# Tuning a nanobody against a bacterial copper-binding protein

The target is a copper-binding protein from Pseudomonadota.

Target sequence: MQKRLALAALAATLWLGTVHAQGDDYTDGEVRKVDKANGKITLKHGEIRNLDMPGMTMVFTVTNKAQLDQVQPGDKVSFKAASEGGKMVVIDLRAADVAAKP

Starting nanobody: QVQLVESGGGSVQPGGSLRLSCVVSGYTFRIEQRGWFRQVPGKGLEWVSGIGTETDETYYADSVKGRFTISQDNAKNTVYLQMNSLKPEDTAMYYCAAVVDEDGDGALDQYWGKGTQVTVSS

Structure prediction before any mutation:
């Protein structure tokens, strides 16, 4: 499919390179539990600077529930967290090596 | 059903102190951790402090470190927040939260109190 070459190259480059270049908002963590039915993830995470949180284990609501299909307990992940609507949320969730795999 | 009830809020002058308490009831099987969050009108929810129920490990946001102390009395299912050297920017609704593992295999939920108001003004 030639459509993939044009869009996928730009999108794949942006997907891999652009998000990688913005790693200052990302936090490293390890998945402890996935609750796909309720859209929640338990993360043993490092310091979350934008929320002033030290490393701990927390339950987050994941805004894009489809990302939960791509992770399992024991996986190392990189994620963006925010405080929205009175909840602690994960607004983007990725495998830890995605940005490092050129 | 898990219920969290905060108390100890009020009005104080800058430099003053308050002690918040939060009693957890409703027959939880396992509380993994408890903590305090706060919300300033017009801002999002901010994490303040936390304590591991079994470990007694304490954690603080940088904005309160050295001024606030979290503690717990597990025999009373109570968590405390001692707030010293209070500043006007500490004015907020303070919420107690508990992270509960109800069946031992990580279906964790967070339960919240209804909040207690802390107002710091001259």
């Amino acid at each position: 499919m030639q459509k993939r070459l044009a869009l996928a190259a730009l999108a794949a480059t942006l997907w891999l390179g652009t998000v990688h270049a913005q790693g200052d908002d990302y936090t490293d963590g390890e998945v402890r539990k996935v609750d796909k039915a309720n859209g929640k993830i338990t993360l043993k995470h490092g310091e979350i600077r934008n929320l002033d949180m030290p490393g701990m284990t927390m339950v987050f609501t994941v805004t894009n529930k489809a990302q939960l299909d791509q992770v399992q307990p024991g996986d190392k992940v990189s994620f963006k967290a925010a405080s929205e609507g009175g909840k602690m949320v994960v607004i983007d969730l990725r495998a830890a090596d995605v940005a490092a795999k050129p | 059903q898990v219920q969290l009830v905060e108390s100890g809020g009020g009005s104080v002058q800058p430099g003053g102190s308050l002690r918040l308490s939060c009693v957890v009831s409703g027959y939880t099987f396992r509380i993994e951790q408890r903590g305090w969050f706060r919300q300033v009108p017009g801002k999002g929810l901010e994490w303040v402090s936390g304590i591991g129920t079994e470990t007694d490990e304490t954690y603080y946001a940088d904005s309160v470190k050295g001024r606030f102390t979290i503690s717990q009395d597990n025999a009373k299912n109570t968590v405390y927040l001692q707030m010293n050297s209070l500043k006007p920017e500490d004015t907020a609704m303070y919420y107690c939260a508990a992270v509960v593992d109800e069946d031992g295999d990580g279906a964790l939920d967070q339960y919240w109190g209804k909040g207690t108001q802390v107002t710091v003004s001259s």

All structures and binding effects here are computed rather than measured, and may be mistaken.

## 1. Val100Ile

Val100 (numbering runs sequentially along each chain) sits in the nanobody's CDR3 loop and makes no lasting contact with the target. With isoleucine there, predicted affinity is about the same. The larger side chain finds no partner either, which probably explains the indifference. The starting sequence remains the working design.

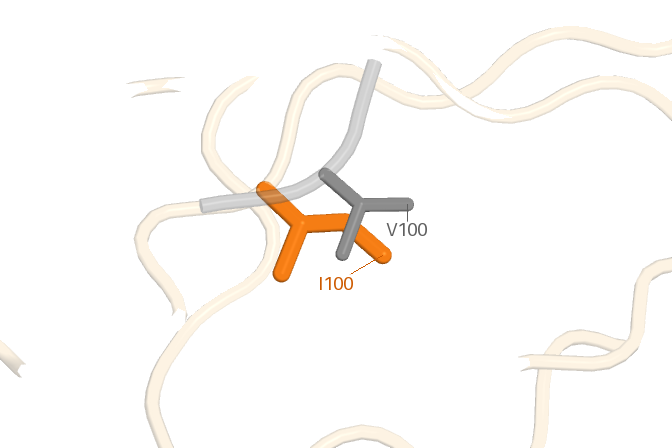
Val100Ile, with the old side chain gray and the new one orange; target residues, blue in close-ups, are too distant to appear. Throughout, dashed lines are the polar contacts of just the one model drawn; the text follows the consensus of the predictions, so the two can differ.

## 2. Tyr59Arg

Arginine replaces CDR2's Tyr59, which rests against the target's Pro54. The result is a predicted loss, and the variant has no reliable binding pose. Aromatic rings pack well against proline, and a flexible, charged chain may be a poorer partner.

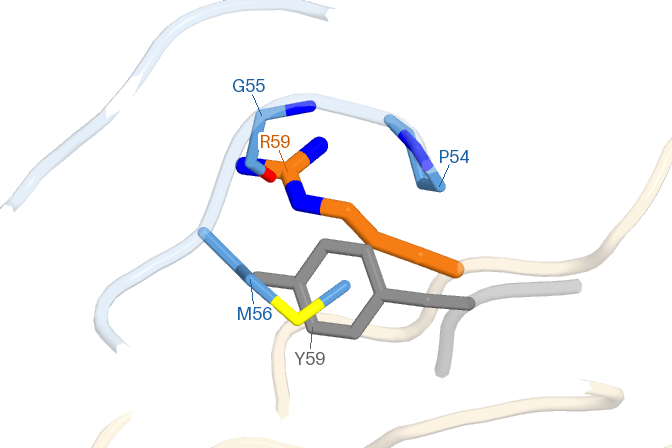
Tyr59Arg beside target Pro54, Gly55 and Met56.

## 3. Gln33Glu and Gly52Glu

Gln33 in CDR1 hydrogen-bonds to the backbone of target Thr57, while Gly52 in CDR2 has no stable contact. When both become glutamate, predicted affinity is lower. No convincing pose emerges. The added negative charges might repel each other, but this variant cannot separate their effects.

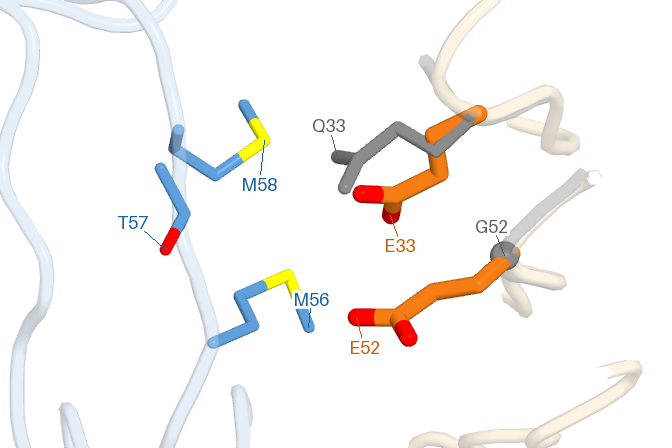
Gln33Glu and Gly52Glu, overlaid on the earlier pose, with target Met56, Thr57 and Met58.

## 4. Gln33Glu and Gly52Lys

Glutamate again replaces Gln33, the partner of target Thr57, while the noncontacting Gly52 becomes lysine. This brings a predicted gain, and both substitutions enter the working design.

Glu33 only grazes target Met56 and Thr57, and Lys52 has no steady partner, so direct contacts do not explain the gain. Comparison with variant 3 does show that, alongside Glu33, position 52 favors lysine over glutamate, perhaps through better charge balance within the nanobody.

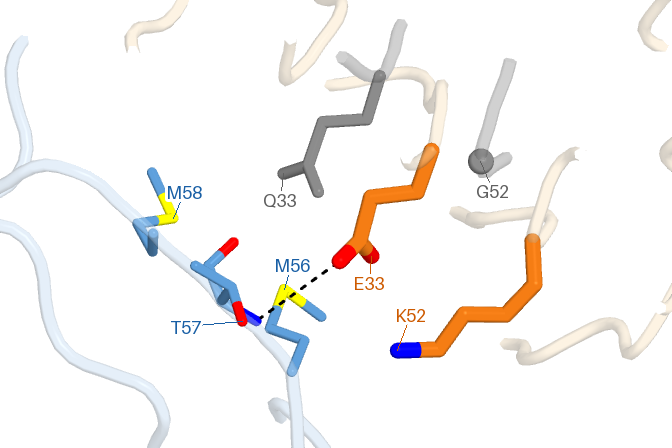
Gln33Glu and Gly52Lys with target Met56, Thr57 and Met58.

## 5. Thr55Ser and Asp103Tyr

Thr55 in CDR2 becomes serine and Asp103 in CDR3 becomes tyrosine; neither old residue consistently touches the target. Predicted affinity is higher, and the pair is carried forward. The new residues make no lasting contact either. An indirect effect on loop shape or charge is possible, though neither substitution can claim it alone.

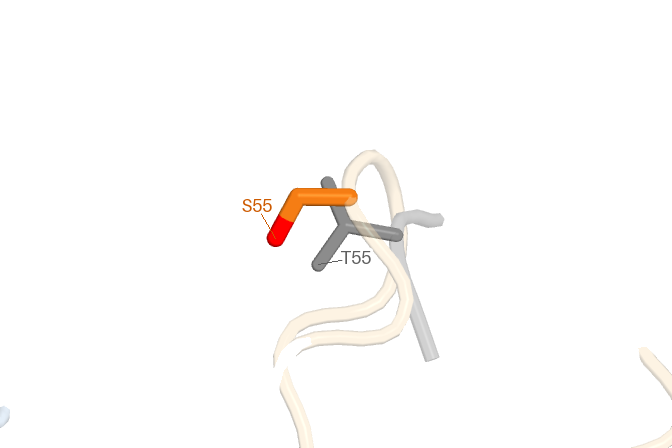
Thr55Ser, with no target residue near enough to show.

## 6. Glu33Arg and Leu108Ile

In the current model, Glu33 hydrogen-bonds to the backbone of target Thr57, and the backbone of CDR3's Leu108 bonds to target Thr42. Changing them to arginine and isoleucine gives a large predicted loss, with no dependable pose. Reversing the charge could upset a balance with the nanobody's Lys52, or isoleucine's branch near the backbone could distort CDR3.

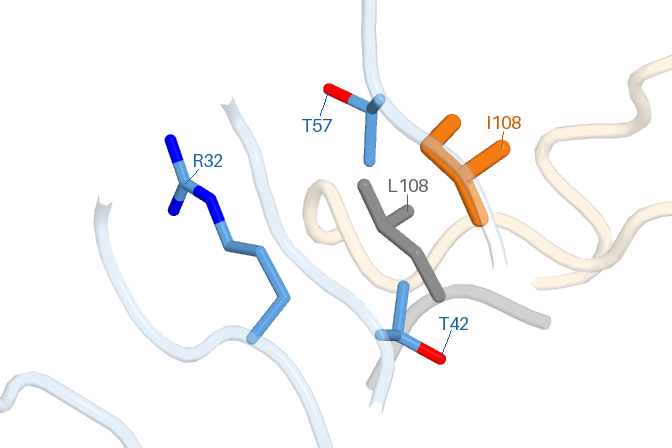
Leu108Ile with target Arg32, Thr42 and Thr57.

## 7. Ala107Gln

Ala107 in CDR3, which lies against target Lys33, becomes glutamine. The substitution yields a predicted gain and joins the working design.

Gln107 still touches Lys33, and the new contacts come from its neighbors. Leu108 forms a backbone-to-backbone hydrogen bond with target Arg32, and Asp109 settles against target Lys33. The longer polar side chain seems to help seat this stretch of loop along the target's strand.

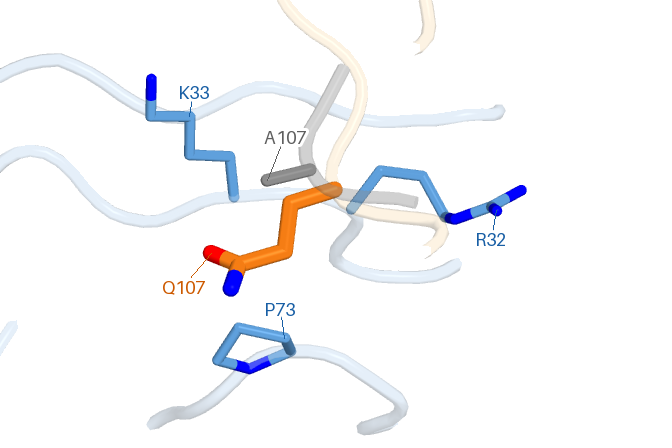
Ala107Gln with target Arg32, Lys33 and Pro73.

## 8. Gln107Val and Leu108Tyr

Valine replaces Gln107 beside target Lys33. Tyrosine replaces Leu108, which nestles against target Arg32 and Thr57 while its backbone bonds to Arg32 and Thr42. Predicted affinity is much lower, and the nanobody cannot be placed with confidence. A branched residue next to a bulky ring may not fit the loop's bound shape.

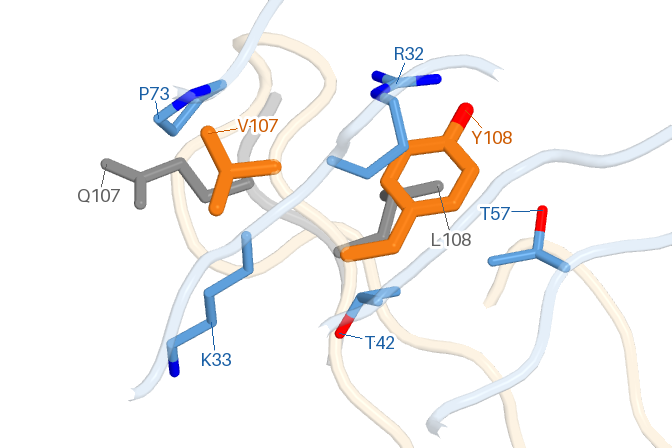
Gln107Val and Leu108Tyr, overlaid on the earlier pose, near target Arg32, Lys33, Thr42 and Thr57.

## 9. Glu33Gln and Thr53Val

Glu33, now just brushing target Met56 and Thr57, returns to glutamine, and CDR2's Thr53, without a steady contact, becomes valine. A large predicted loss follows.

Gln33 bonds to the Thr57 backbone, but other contacts vanish: Asp62 with target Asp52, Val99 with target Thr57, and Leu108's backbone bond with target Arg32. Such scattered losses suggest that the whole nanobody sits differently.

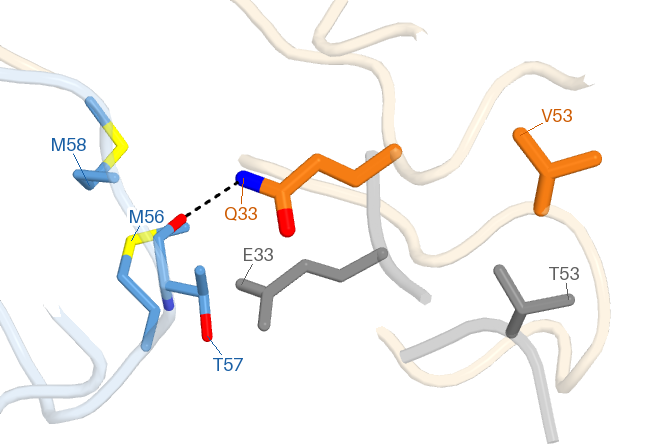
Glu33Gln and Thr53Val with target Met56, Thr57 and Met58.

## 10. Glu33Gln and Gln107Ala

This variant restores the starting residues at Glu33, which skims target Met56 and Thr57, and Gln107, which leans on target Lys33. Predicted affinity is far lower.

Gln33 regains its Thr57 bond, but Ala107 hardly reaches Lys33. Leu108's bond to target Arg32 goes, as does the packing of Asp109 on target Lys33 and Gln110 on target Met58. The CDR3 seating seen in variant 7 appears undone.

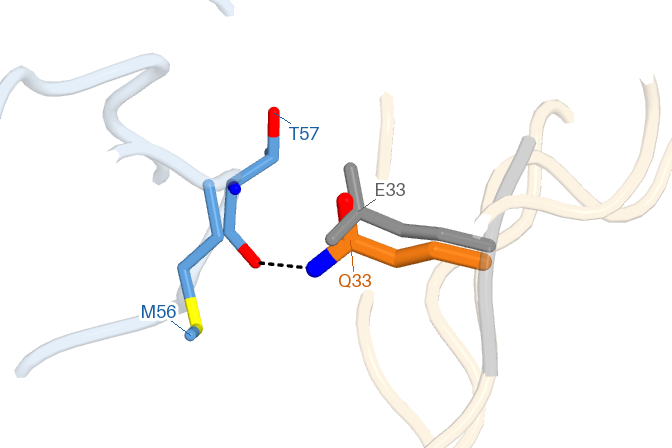
Glu33Gln with target Met56 and Thr57.

## 11. Val99Leu and Leu108Gln

In CDR3, Val99 touches target Thr57, and Leu108 engages target Arg32, Thr42 and Thr57. Substituting leucine and glutamine, respectively, leaves predicted affinity essentially unchanged, so the working design stands.

Leu99 keeps the Thr57 contact. Gln108 retains only the backbone bond to Thr42, and Gln110 leaves target Met58. The contacts do not explain why this costs so little, but a flexible side chain of about leucine's size seems tolerable at 108.

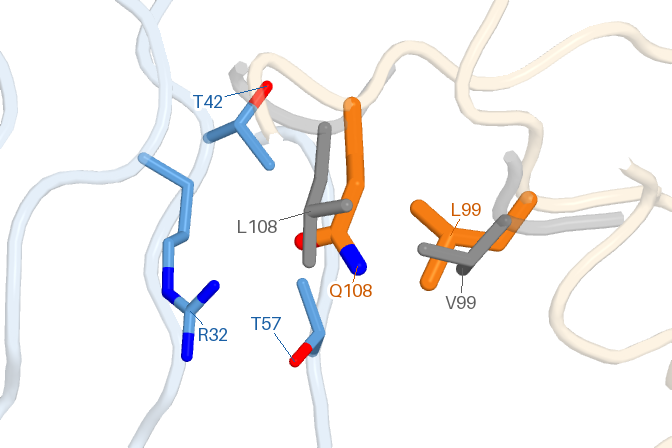
Val99Leu and Leu108Gln with target Arg32, Thr42 and Thr57.

## 12. Val99Ile and Gln110Phe

Val99, against target Thr57, becomes isoleucine. Phenylalanine replaces CDR3's Gln110, which lies on target Met58 and Val59 and hydrogen-bonds to the Val59 backbone. The predicted loss is large, with no trustworthy pose. Phenylalanine's side chain cannot make that bond, a plausible cause, although Ile99 may contribute.

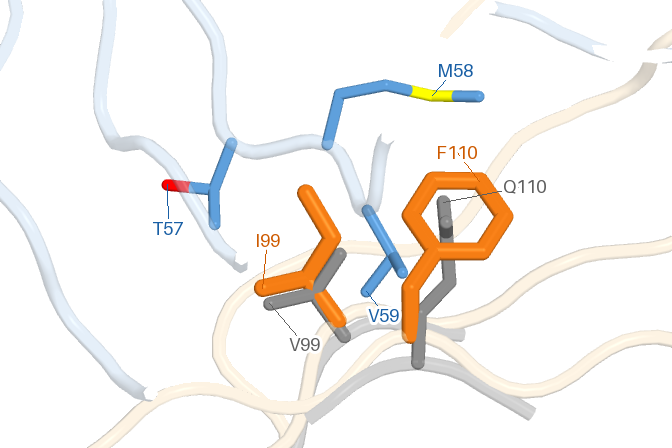
Val99Ile and Gln110Phe, overlaid on the earlier pose, with target Thr57, Met58 and Val59.

## 13. Leu108Phe and Asp109Pro

Phenylalanine replaces Leu108 beside target Arg32, Thr42 and Thr57, and proline replaces Asp109, which forms a salt bridge with target Lys33. Predicted affinity is much lower, and no clear pose is found. Proline removes the charge and restricts the backbone, while the ring adds bulk; any of these could dislodge the loop.

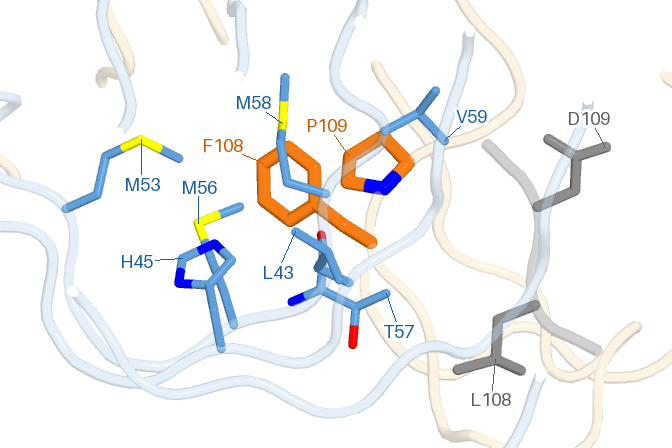
Leu108Phe and Asp109Pro, overlaid on the earlier pose, with target residues including Leu43, His45 and Met56 to Val59.

## 14. Glu33Gln and Asp56Gly

Glu33, at the fringe of target Met56 and Thr57, becomes glutamine, and the noncontacting Asp56 in CDR2 becomes glycine. Together they produce a large predicted loss. Gln33 bonds to the Thr57 backbone, while Leu108 loses its bond to target Arg32 and Gln110 slips off target Met58. Changes outside CDR3 again seem to affect its placement.

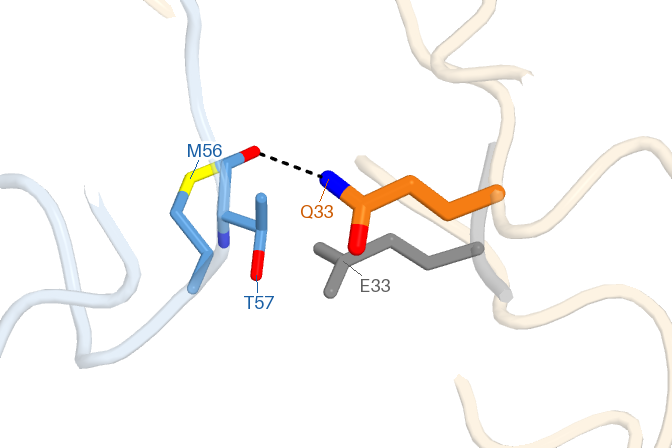
Glu33Gln beside target Met56 and Thr57.

## 15. Tyr59Arg and Asp109Asn

Tyr59, against target Pro54, becomes arginine, and Asp109, salt-bridged to target Lys33, becomes asparagine. Predicted affinity comes out far lower.

Arg59 keeps the Pro54 contact and bonds to the backbone of target Gly55. Asn109 offers Lys33 only a neutral hydrogen bond, and Gly106 and Leu108 let go of target Arg32. Losing the charge pair may loosen CDR3, but Tyr59Arg was already unfavorable alone.

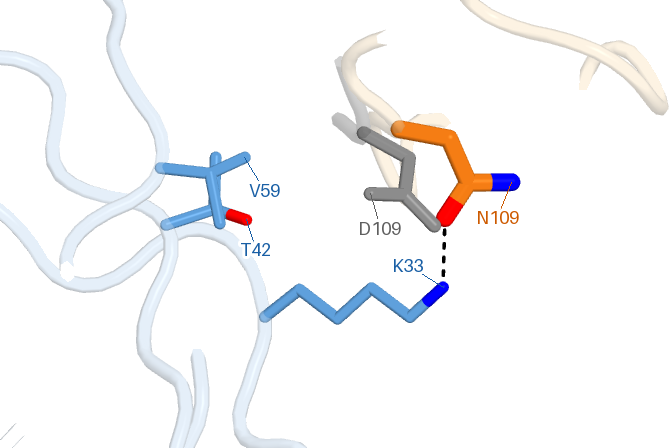
Asp109Asn with target Lys33, Thr42 and Val59.

## 16. Glu33Thr and Gln110Tyr

Threonine replaces Glu33, in light contact with target Met56 and Thr57, and tyrosine replaces Gln110, the partner of target Met58 and Val59. The outcome is a large predicted loss without a reliable pose. Tyrosine may be too bulky to reproduce glutamine's bond to the Val59 backbone, and the missing charge at 33 could also matter.

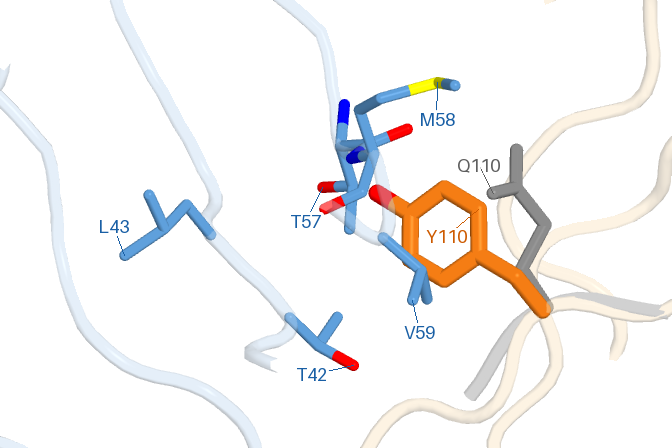
Gln110Tyr, overlaid on the earlier pose, with target Thr42, Leu43 and Thr57 to Val59.

## 17. Leu108Trp and Asp109Pro

Leu108, against target Arg32 and Thr57, becomes tryptophan, while Asp109, paired with target Lys33, becomes proline. Predicted affinity is much lower, and the pose is uncertain. As in variant 13, ring size, backbone restriction and the lost salt bridge are all candidate causes.

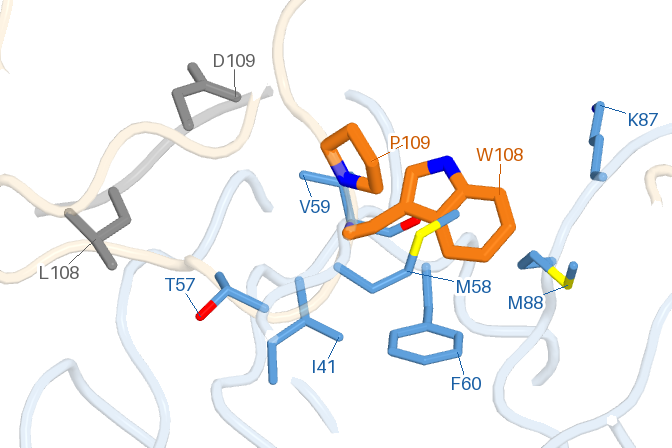
Leu108Trp and Asp109Pro, overlaid on the earlier pose, with target residues including Thr57 to Phe60, Lys87 and Met88.

## 18. Glu33Gln

Here the only substitution is glutamine for Glu33, which lightly touches target Met56 and Thr57. It causes a large predicted loss.

Gln33 bonds to the Thr57 backbone and framework Trp47 gains contact with target Asp52, but Leu108's bond to target Arg32 and Gln110's packing on target Met58 disappear. Variant 11 loses those without penalty, so they cannot be the whole explanation. Since the side chains are similar in shape, charge is the likely factor. This substitution could also account for much of variants 9, 10 and 14.

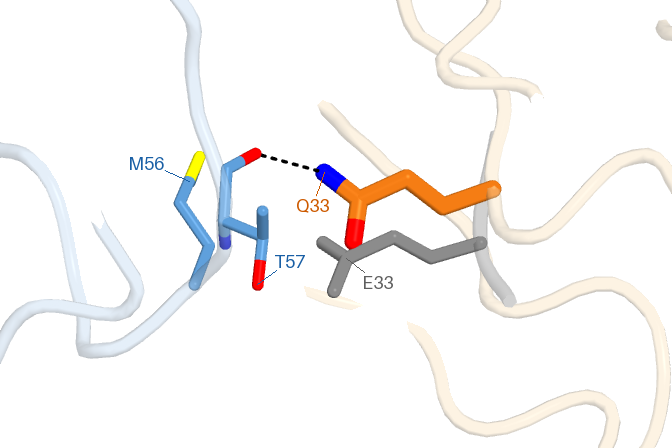
Glu33Gln near target Met56 and Thr57.

## What this target wants

The best design is variant 7, with much higher predicted affinity than the start and a moderately confident modelled interface. It carries Gln33Glu, Gly52Lys, Thr55Ser, Asp103Tyr and Ala107Gln.

Final nanobody: QVQLVESGGGSVQPGGSLRLSCVVSGYTFRIEERGWFRQVPGKGLEWVSGIKTESDETYYADSVKGRFTISQDNAKNTVYLQMNSLKPEDTAMYYCAAVVDEYGDGQLDQYWGKGTQVTVSS

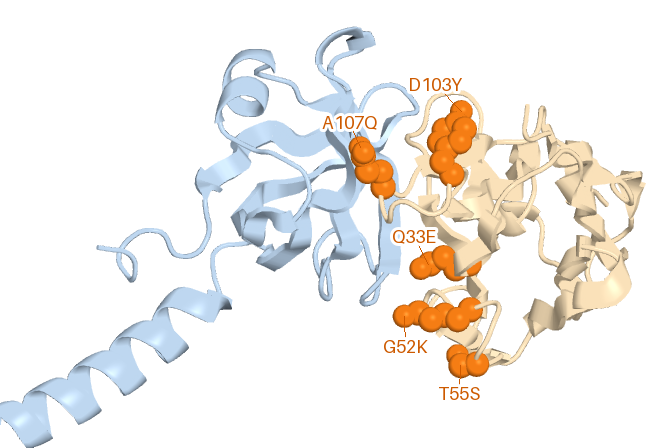
The final complex, with the target pale blue, the nanobody pale orange and the changed side chains as orange spheres.

The predictions favor a CDR3 that lies along the target's strands. The backbones of Gly106 and Leu108 bond to target Arg32, and Leu108's also to Thr42. Glutamine is preferred to alanine at 107, and an acidic residue at 109 complements target Lys33. Gln110 supplies an amide for the target's Val59 backbone, while an aliphatic side chain at 99 covers target Thr57.

Hydrophobic and aromatic residues meet the target's methionine-rich surface: Phe37 and Trp112 on Met58, Phe37 and Leu45 on Met88, Trp47 on Met53, Pro54 and Met56, and Tyr59 on Pro54. Of these nanobody positions only 59 is varied, and tyrosine is favored over arginine.

The predictions also favor keeping glutamate at nanobody position 33, together with Lys52, despite how little it touches. They disfavor variants with aromatic rings at 108 or 110, or proline or asparagine at 109, though each of those warnings rests on paired substitutions.